Substitutions in a minibinder against UPF0102 protein EYC71_09115

The starting design was an 87-residue helical minibinder, modelled against UPF0102 protein EYC71_09115 from Gammaproteobacteria.

Target sequence: MQVMRSSGSLFENIALAHVKAQGLSLLERNFNCRFGEIDLILREGNVVVFLEVRYRKSQAFGGAMQSIGSHKRERLLKAASLFLQSRPEFARNACRFDVMAIAGSAQQPDINWQRNAFEAC

Starting binder: QSEAEKLIKAIERAVKEPVSDPNFVVRLLIILALAAEELFDDDEEKEEAEKLINALFEMVDNGDPKEEVKEEFDKLIKLFEKAAKEQ

Computed backbone of the complex, before any changes:
């Protein structure tokens, strides 16, 4: 299995550093299951946070950062449910879904961290 | 050209800040990642830059000696300078 994770891995590392600086801790990254993939799974207190990381080199039609399509939302909810079922220690934790959008230029970077990007659980 | 010079100066200024500040590390990584996307169109050069940036992240996160971090950073700066001149 060949792994080419250049740009995606880099922006995931940036997102991870950002959330760690805000006090969150990492539970798992690149969680894969039959419903898809979750970029970062984190903990903030008693809340499990499922974080989608996005990078846009150029802006078109406002990008997809403002919303998650219904099919991707459904897949993320199912994947999160599967993760929680596999980890009984988090069975009673609340959860939420966040999106971190990275854009802009090196002179003017833009990070937009949307907490509760859509309804979870 | 002038944009490339501004970028390199911003990176050099950022490196002089204390490495132990997590907010500073995040800012530096963002600047480096975006700079790599701006300066490298060739996939091989971009991969080399991203590898160096990820190595820097790991070295800083591990608390590696500042002299070793600086050496790795200098490799990255030379790569950016080369790319800027050829653009």
């Amino acid at each position: 299995m060949q792994v080419m994770r250049s740009s995606g891995s880099l922006f995931e590392n940036i997102a991870l550093a950002h959330v760690k600086a805000q006090g969150l801790s990492l539970l798992e990254r690149n969680f894969n299951c039959r419903f898809g993939e979750i970029d970062l799974i984190l903990r903030e207190g008693n809340v499990v946070v499922f974080l989608e990381v996005r990078y846009r080199k150029s802006q078109a039609f406002g990008g997809a950062m403002q919303s998650i399509g219904s099919h991707k939302r459904e897949r993320l909810l199912k994947a999160a449910s599967l993760f929680l079922q596999s980890r009984p220690e988090f069975a009673r934790n609340a959860c939420r879904f966040d999106v971190m959008a990275i854009a802009g230029s090196a002179q003017q970077p833009d990070i937009n961290w949307q907490r509760n990007a859509f309804e979870a659980c | 050209q002038s944009e490339a010079e501004k970028l390199i100066k911003a990176i050099e200024r950022a490196v002089k800040e204390p490495v132990s500040d997590p907010n500073f590390v995040v800012r530096l990584l963002i600047i480096l990642a975006l700079a790599a996307e701006e300066l490298f169109d060739d996939d091989e050069e971009k991969e080399e830059a991203e590898k160096l940036i990820n190595a820097l992240f790991e070295m800083v996160d591990n608390g590696d000696p500042k002299e070793e971090v600086k050496e790795e950073f200098d490799k990255l700066i030379k790569l950016f300078e080369k790319a800027a001149k050829e653009q």

The binder presented its second and third helices to the target. Val26, Ile30, Ala33, Ile53 and Phe57 lay against a target helix bearing Leu10, Asn13, Ile14 and Ala17, while Ile31, Leu34 and Glu38 met the target loop around Ala106. Binder Glu37 and Glu50 hydrogen-bonded to target Ser7, and binder Asn54 to target Asn13. All structures and binding effects here are model predictions, not experimental findings.

Step 1. The predicted effect of Ile30Leu/Ile31Thr on binding was strongly favorable, and the pair became the baseline. On the binder's second helix, Ile30 had touched only target Ile14, whereas leucine also reached Pro109 and Ile111. Thr31 merely grazed target Ala106, where isoleucine had packed, and binder Leu34 gained target Phe11 and Tyr55. The helix may have settled more fully against this nonpolar surface, though neither substitution can be credited alone.

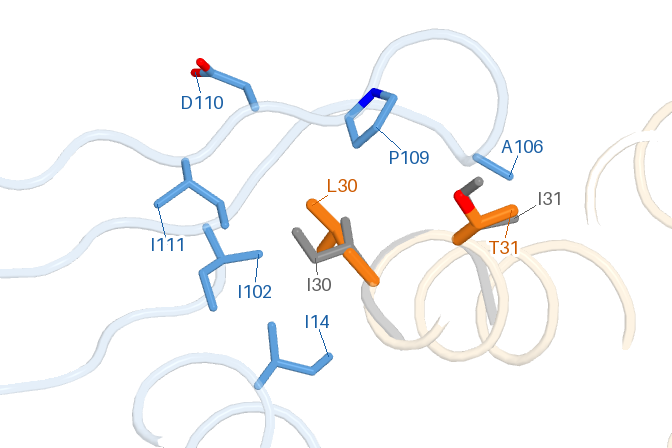
Ile30Leu/Ile31Thr near target Ile14, Ala106, Pro109 and Ile111, with old side chains gray, new ones orange and target residues blue. In every panel, a dashed line is a polar contact in that particular model; the text counts only contacts that most of the models share.

Step 2. In the modelled complex, Thr31Ser/Leu34Phe reduced affinity, and the baseline stood. Serine, like threonine, only brushed target Ala106. Phe34 kept most of the leucine's partners but traded target Phe11 for Ala103, and binder Glu38 stopped packing against target Ser105. A rigid ring may fit this spot less comfortably than leucine, although the serine could have contributed.

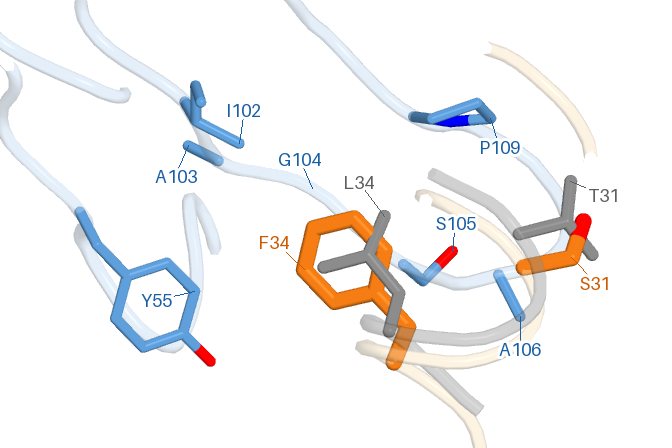
Thr31Ser/Leu34Phe with target Tyr55, Ala103, Ser105, Ala106 and Pro109.

Step 3. Incorporating Asn54Trp/Asp61Leu was predicted to lower affinity sharply. Both positions lie on the binder's third helix. Asn54 had packed on target Leu10 and hydrogen-bonded to Asn13, whereas tryptophan only rested against Asn13. Asp61 had formed a salt bridge with target Lys20, and leucine found no lasting partner. Trading two matched polar interactions for hydrophobic bulk probably explains the loss.

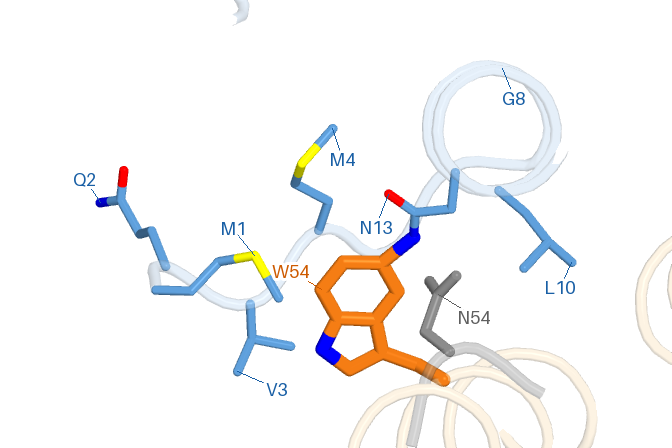
Asn54Trp with target Leu10, Asn13 and the N-terminal residues.

Step 4. For Ala33Trp, the computed effect on binding was strongly unfavorable. Alanine, on the binder's second helix, had sat against target Leu10 and Phe11, and with tryptophan the binder could no longer be placed reliably. Where a helix approaches closely enough for a methyl group to make contact, there is probably no room for an indole.

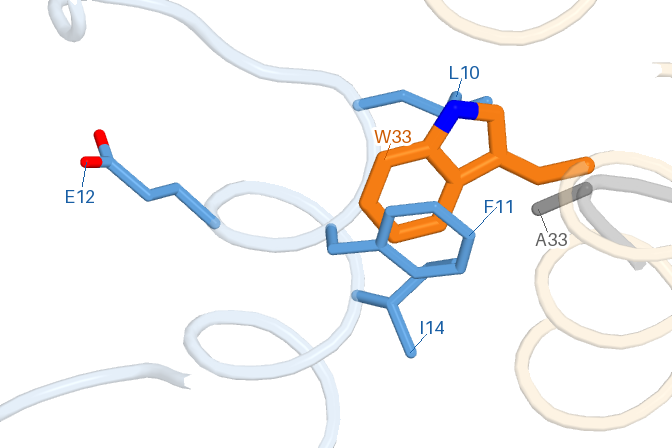
Ala33Trp, overlaid on the earlier pose, with target Leu10, Phe11 and Ile14.

Step 5. The Pro22Phe/Glu38Asp variant was a strongly affinity-reducing change in the prediction, with no dependable binding orientation. Pro22, in a binder loop, had touched target Ala21. Glu38 had lain against target Ser105 and hydrogen-bonded to the backbone of Ala106. Aspartate may be too short for that bond, and removing proline may loosen the approach to the second helix; either could have been responsible.

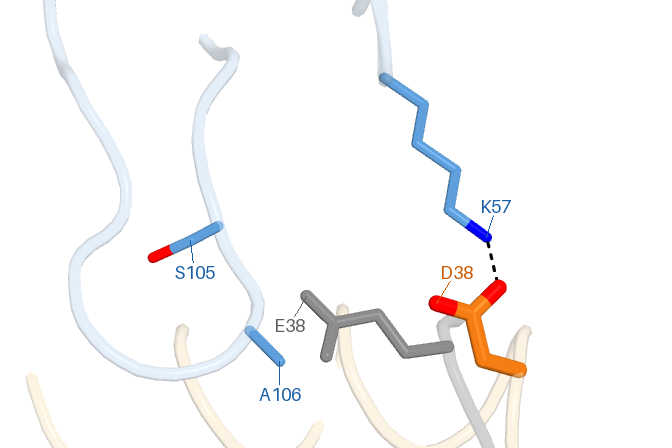
Glu38Asp with target Lys57, Ser105 and Ala106.

Step 6. Introducing Val26Ala/Leu30Ala was expected to boost affinity, and both alanines were carried forward. Despite their size, they kept the same target partners: Ala17 and His18 for position 26, and Ile14, Pro109 and Ile111 for position 30. Binder Leu29 gained target Ile14, while binder Pro22, Leu34 and Glu38 lost packing on target Ala21, Phe11 and Ser105, respectively. The contacts alone do not explain the gain, but smaller side chains may let the helix sit closer.

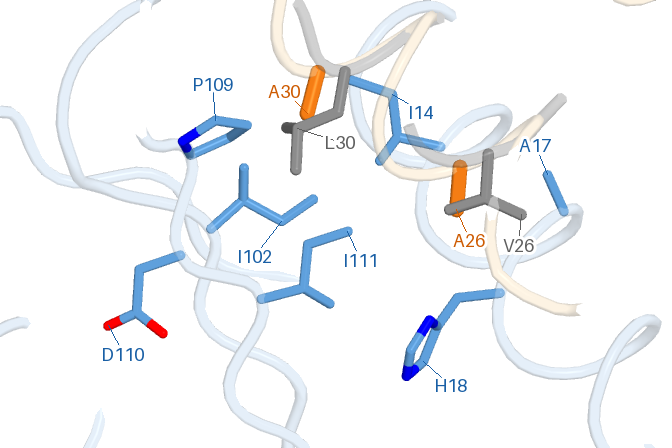
Val26Ala/Leu30Ala with target Ile14, Ala17, His18, Pro109 and Ile111.

Step 7. The modelled effect of Leu7Met/Glu50Asn on binding was markedly unfavorable, and the binder's placement became uncertain. Leu7, on its first helix, had just brushed target Ala106, while Glu50, on the third, had packed against Ser6 and Leu10. Asparagine is shorter than glutamate and uncharged, and it favors helices less, so it may have failed to cover Leu10. An effect of the methionine cannot be excluded.

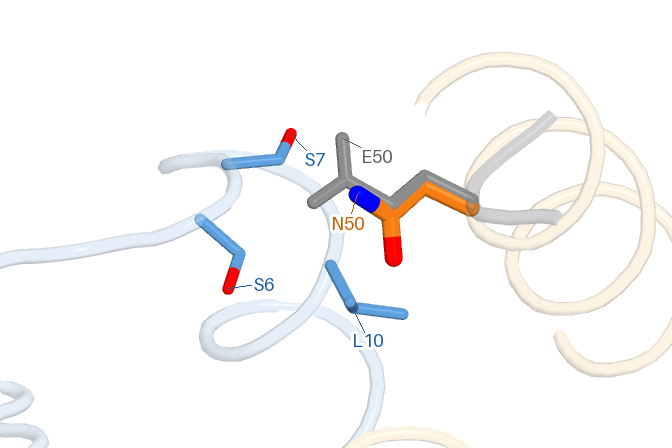
Glu50Asn, overlaid on the earlier pose, with target Ser6, Ser7 and Leu10.

Step 8. In complex with the target, Glu37Ala/Phe57Leu was predicted to weaken binding greatly, and no convincing arrangement emerged. Binder Glu37 had hydrogen-bonded to target Ser6 and packed on Tyr55, and binder Phe57 had spanned target Asn13, Leu16 and Ala17. Alanine cannot make that hydrogen bond, and leucine offers less surface than a phenyl ring, so both interface helices may have lost support.

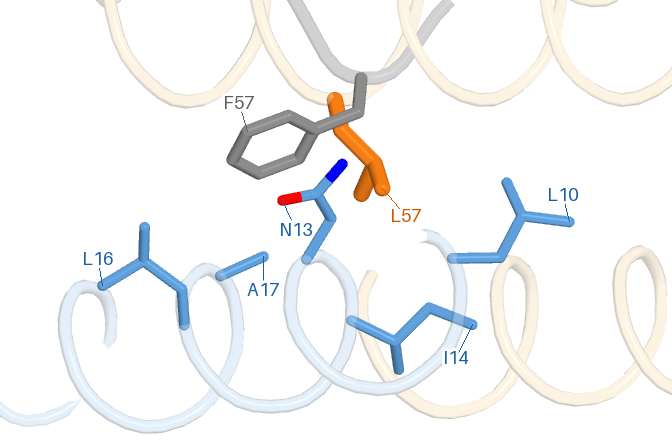
Phe57Leu with target Asn13, Leu16 and Ala17.

Step 9. Incorporating Ala26Thr caused a large drop in computed affinity and left the binding mode unresolved. The binder's alanine had nestled against target Ala17 and His18. Valine, which has nearly the shape of threonine, had been accommodated here in earlier baselines, so size alone is an incomplete explanation. The hydroxyl may have been buried without a partner, or the fit may have tightened once position 30 became alanine.

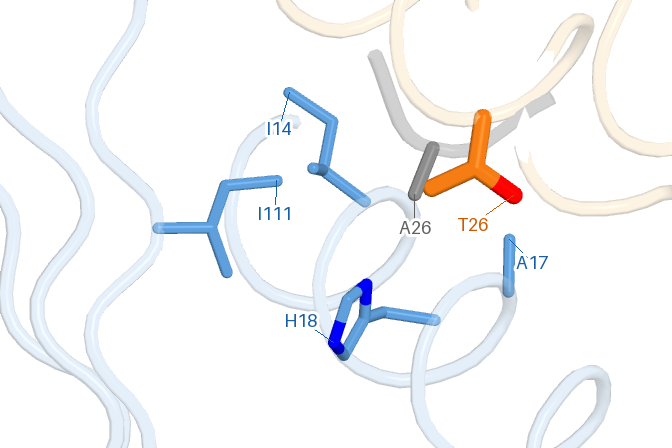
Ala26Thr with target Ile14, Ala17, His18 and Ile111.

Step 10. The predicted effect of Ala26Ser/Phe57Leu was strongly unfavorable, again without a trustworthy placement. Serine put a hydroxyl where the binder's alanine had met target Ala17 and His18, and leucine removed the ring covering Asn13, Leu16 and Ala17. This was consistent with position 26 preferring a nonpolar group, but the accompanying leucine prevented a separate verdict on serine.

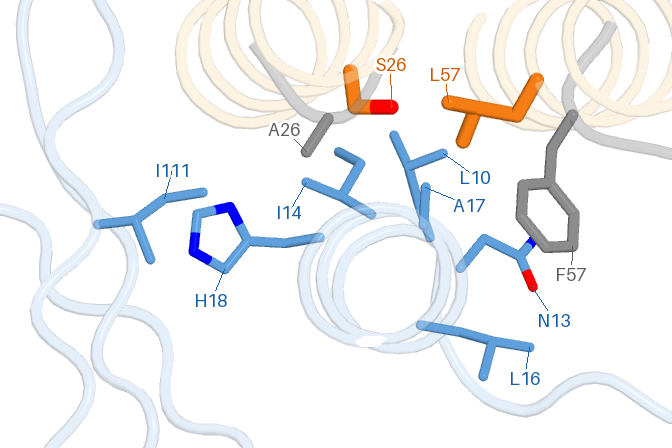
Ala26Ser/Phe57Leu with target Asn13, Leu16, Ala17 and His18.

Step 11. As modelled, Leu34His/Asp61Thr was a severely affinity-reducing change, and the complex was poorly defined. Binder Leu34 had been lodged among target Tyr55, Ala103, Ser105, Ala106 and Pro109, where a polar imidazole would probably pay for shedding water. Threonine, meanwhile, lacks the charge with which binder Asp61 had paired with target Lys20. Their separate costs remained unknown.

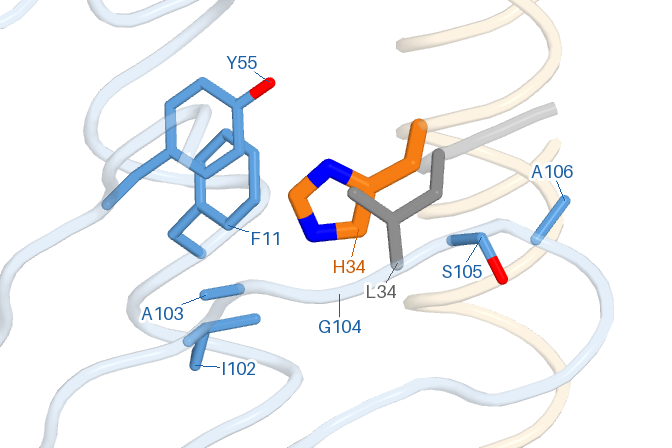
Leu34His, overlaid on the earlier pose, with target Phe11, Tyr55, Ala103 and Ala106.

Step 12. Introducing Ala30Glu/Leu34Ile was expected to reduce affinity greatly, and the binder found no reliable seat. Its Ala30 had faced target Ile14, Pro109 and Ile111, a hydrophobic cluster with little to offer a carboxylate. Isoleucine kept position 34 nonpolar but moved the branch next to the backbone, perhaps spoiling the fit between target Tyr55 and the Ala106 loop. Burial of the charge seems the likelier cause, though it was not tested alone.

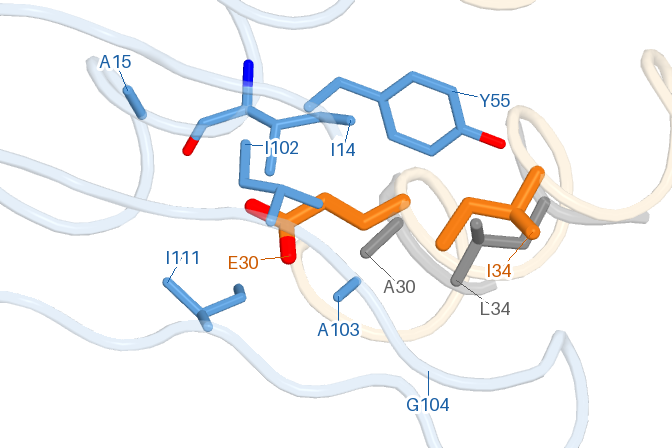
Ala30Glu/Leu34Ile, overlaid on the earlier pose, with target Ile14, Tyr55, Ala103 and Ile111.

Step 13. The computed effect of Leu7Ile on binding was favorable, and it joined the baseline. Leucine, on the binder's first helix, had grazed target Ala106, and isoleucine lightly touched both Ala106 and Gln107. Binder Glu38 regained its packing on target Ser105, while binder Leu29 lost target Ile14. Such light contacts hardly explain the gain, which may reflect a subtle adjustment against the target loop.

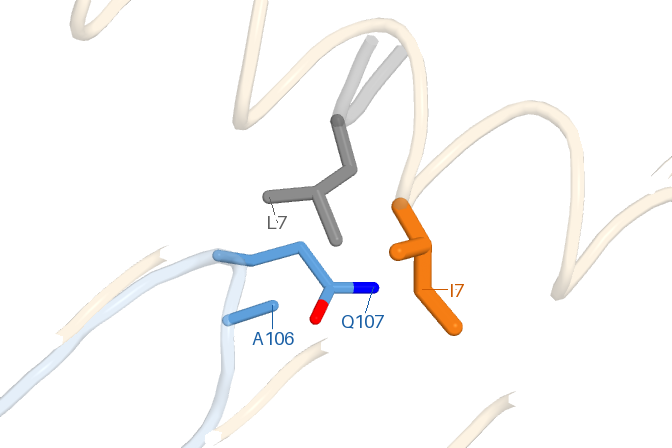
Leu7Ile with target Ala106 and Gln107, the old binder overlaid on the new pose.

Step 14. In the modelled complex, Leu56Ile was essentially affinity-neutral, so leucine stayed. Neither side chain at this position on the binder's third helix made a persistent target contact. Exchanging one hydrophobic isomer for another presumably left the binding face much as it was.

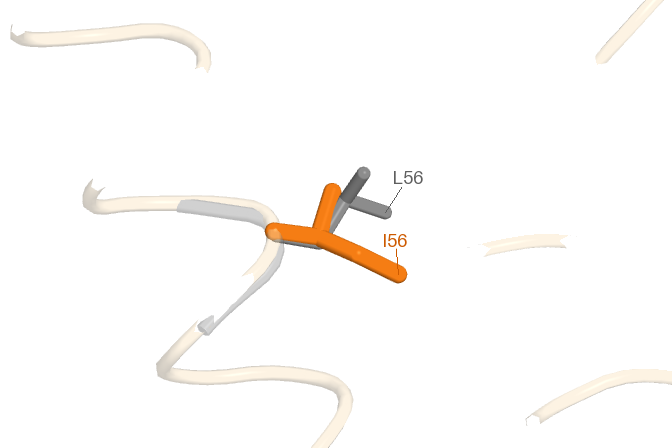
Leu56Ile, with no target residue close enough to be drawn.

Step 15. Incorporating Asp61Ile/Glu71Lys was predicted to cut affinity sharply. Ile61 packed on target Ala17 and Lys20 and made a backbone hydrogen bond with Lys20, but the salt bridge was gone. Position 71, on the fourth helix, had no steady target contact either way. The binder shifted: its Arg27 and Leu34 gained target Pro109 and Leu10, while its Ala10 and Ala26 left Gln107 and Ala17, and its Asn23 switched hydrogen bonds from Gln22 to the His18 backbone. The salt bridge may have held the helices in register, although the charge reversal at 71 could also have mattered.

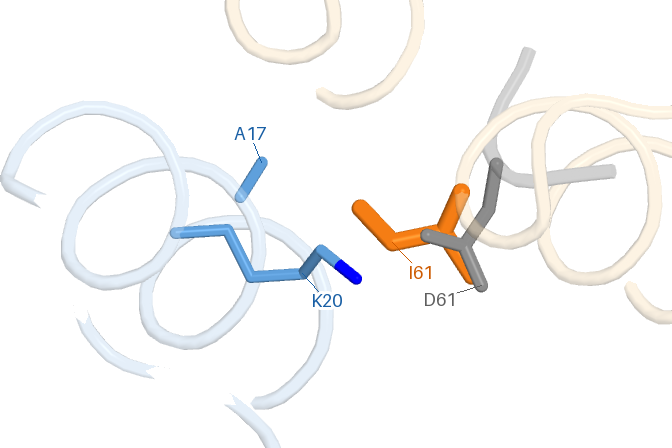
Asp61Ile with target Ala17 and Lys20.

Step 16. On its own, Phe57Leu had a strongly unfavorable effect on predicted binding. Leucine retained target Asn13 but lost Leu16 and Ala17. Binder Asp61, one turn away, also lost its salt bridge with target Lys20, and a new contact between binder Leu29 and target Ile14 did not compensate. The ring thus appeared to support this end of the interface, and its removal may account for much of the loss in steps 8 and 10.

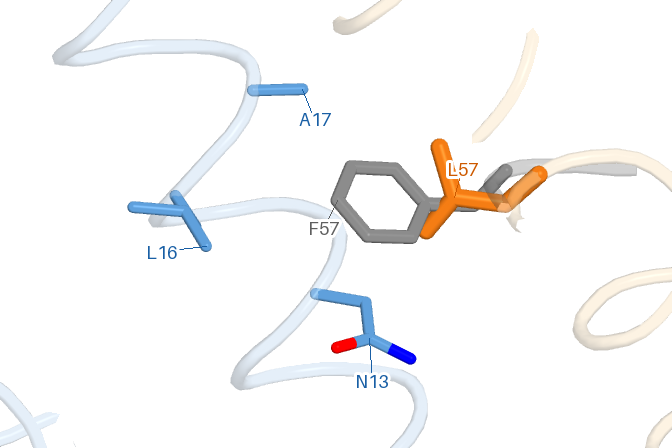
Phe57Leu with target Asn13, Leu16 and Ala17.

The best design overall came from step 13 and differed from the start by Leu7Ile/Val26Ala/Ile30Ala/Ile31Thr. It had a confidently modelled interface and was predicted to bind far better than the starting design.

Final binder: QSEAEKIIKAIERAVKEPVSDPNFVARLLATLALAAEELFDDDEEKEEAEKLINALFEMVDNGDPKEEVKEEFDKLIKLFEKAAKEQ

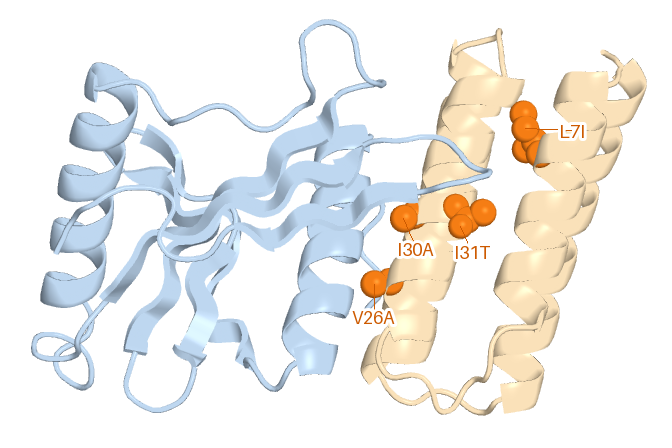
The final complex, with the target pale blue, the binder pale orange and side chains that differ from the start as orange spheres.

The predictions favored small, nonpolar side chains where the binder's second helix met the target: alanine at 26 against Ala17 and His18, at 30 against Ile14 and Ile111, and at 33 against Leu10 and Phe11. Larger hydrophobic residues were preferred beside them, with Leu34 between target Tyr55 and the Ala106 loop, and Phe57 across target Asn13, Leu16 and Ala17. Binder Glu50 and Ile53 covered target Leu10, while Ile7 and Thr31 bordered the loop.

The favored designs also kept their polar partnerships: binder Asn23 with target Gln22, Glu38 with the Ala106 backbone, Asn54 with Ser9 and Asn13, and Asp61 with Lys20. The case for these, as for Leu34 and Glu50, rests on modelled contacts and paired substitutions. The clearest things to avoid, each tested alone, were tryptophan at 33, threonine at 26 and leucine at 57. Less directly, the predictions argued against a charge at 30, a ring at 34, and exchanging the salt bridge at 61 for hydrophobic packing.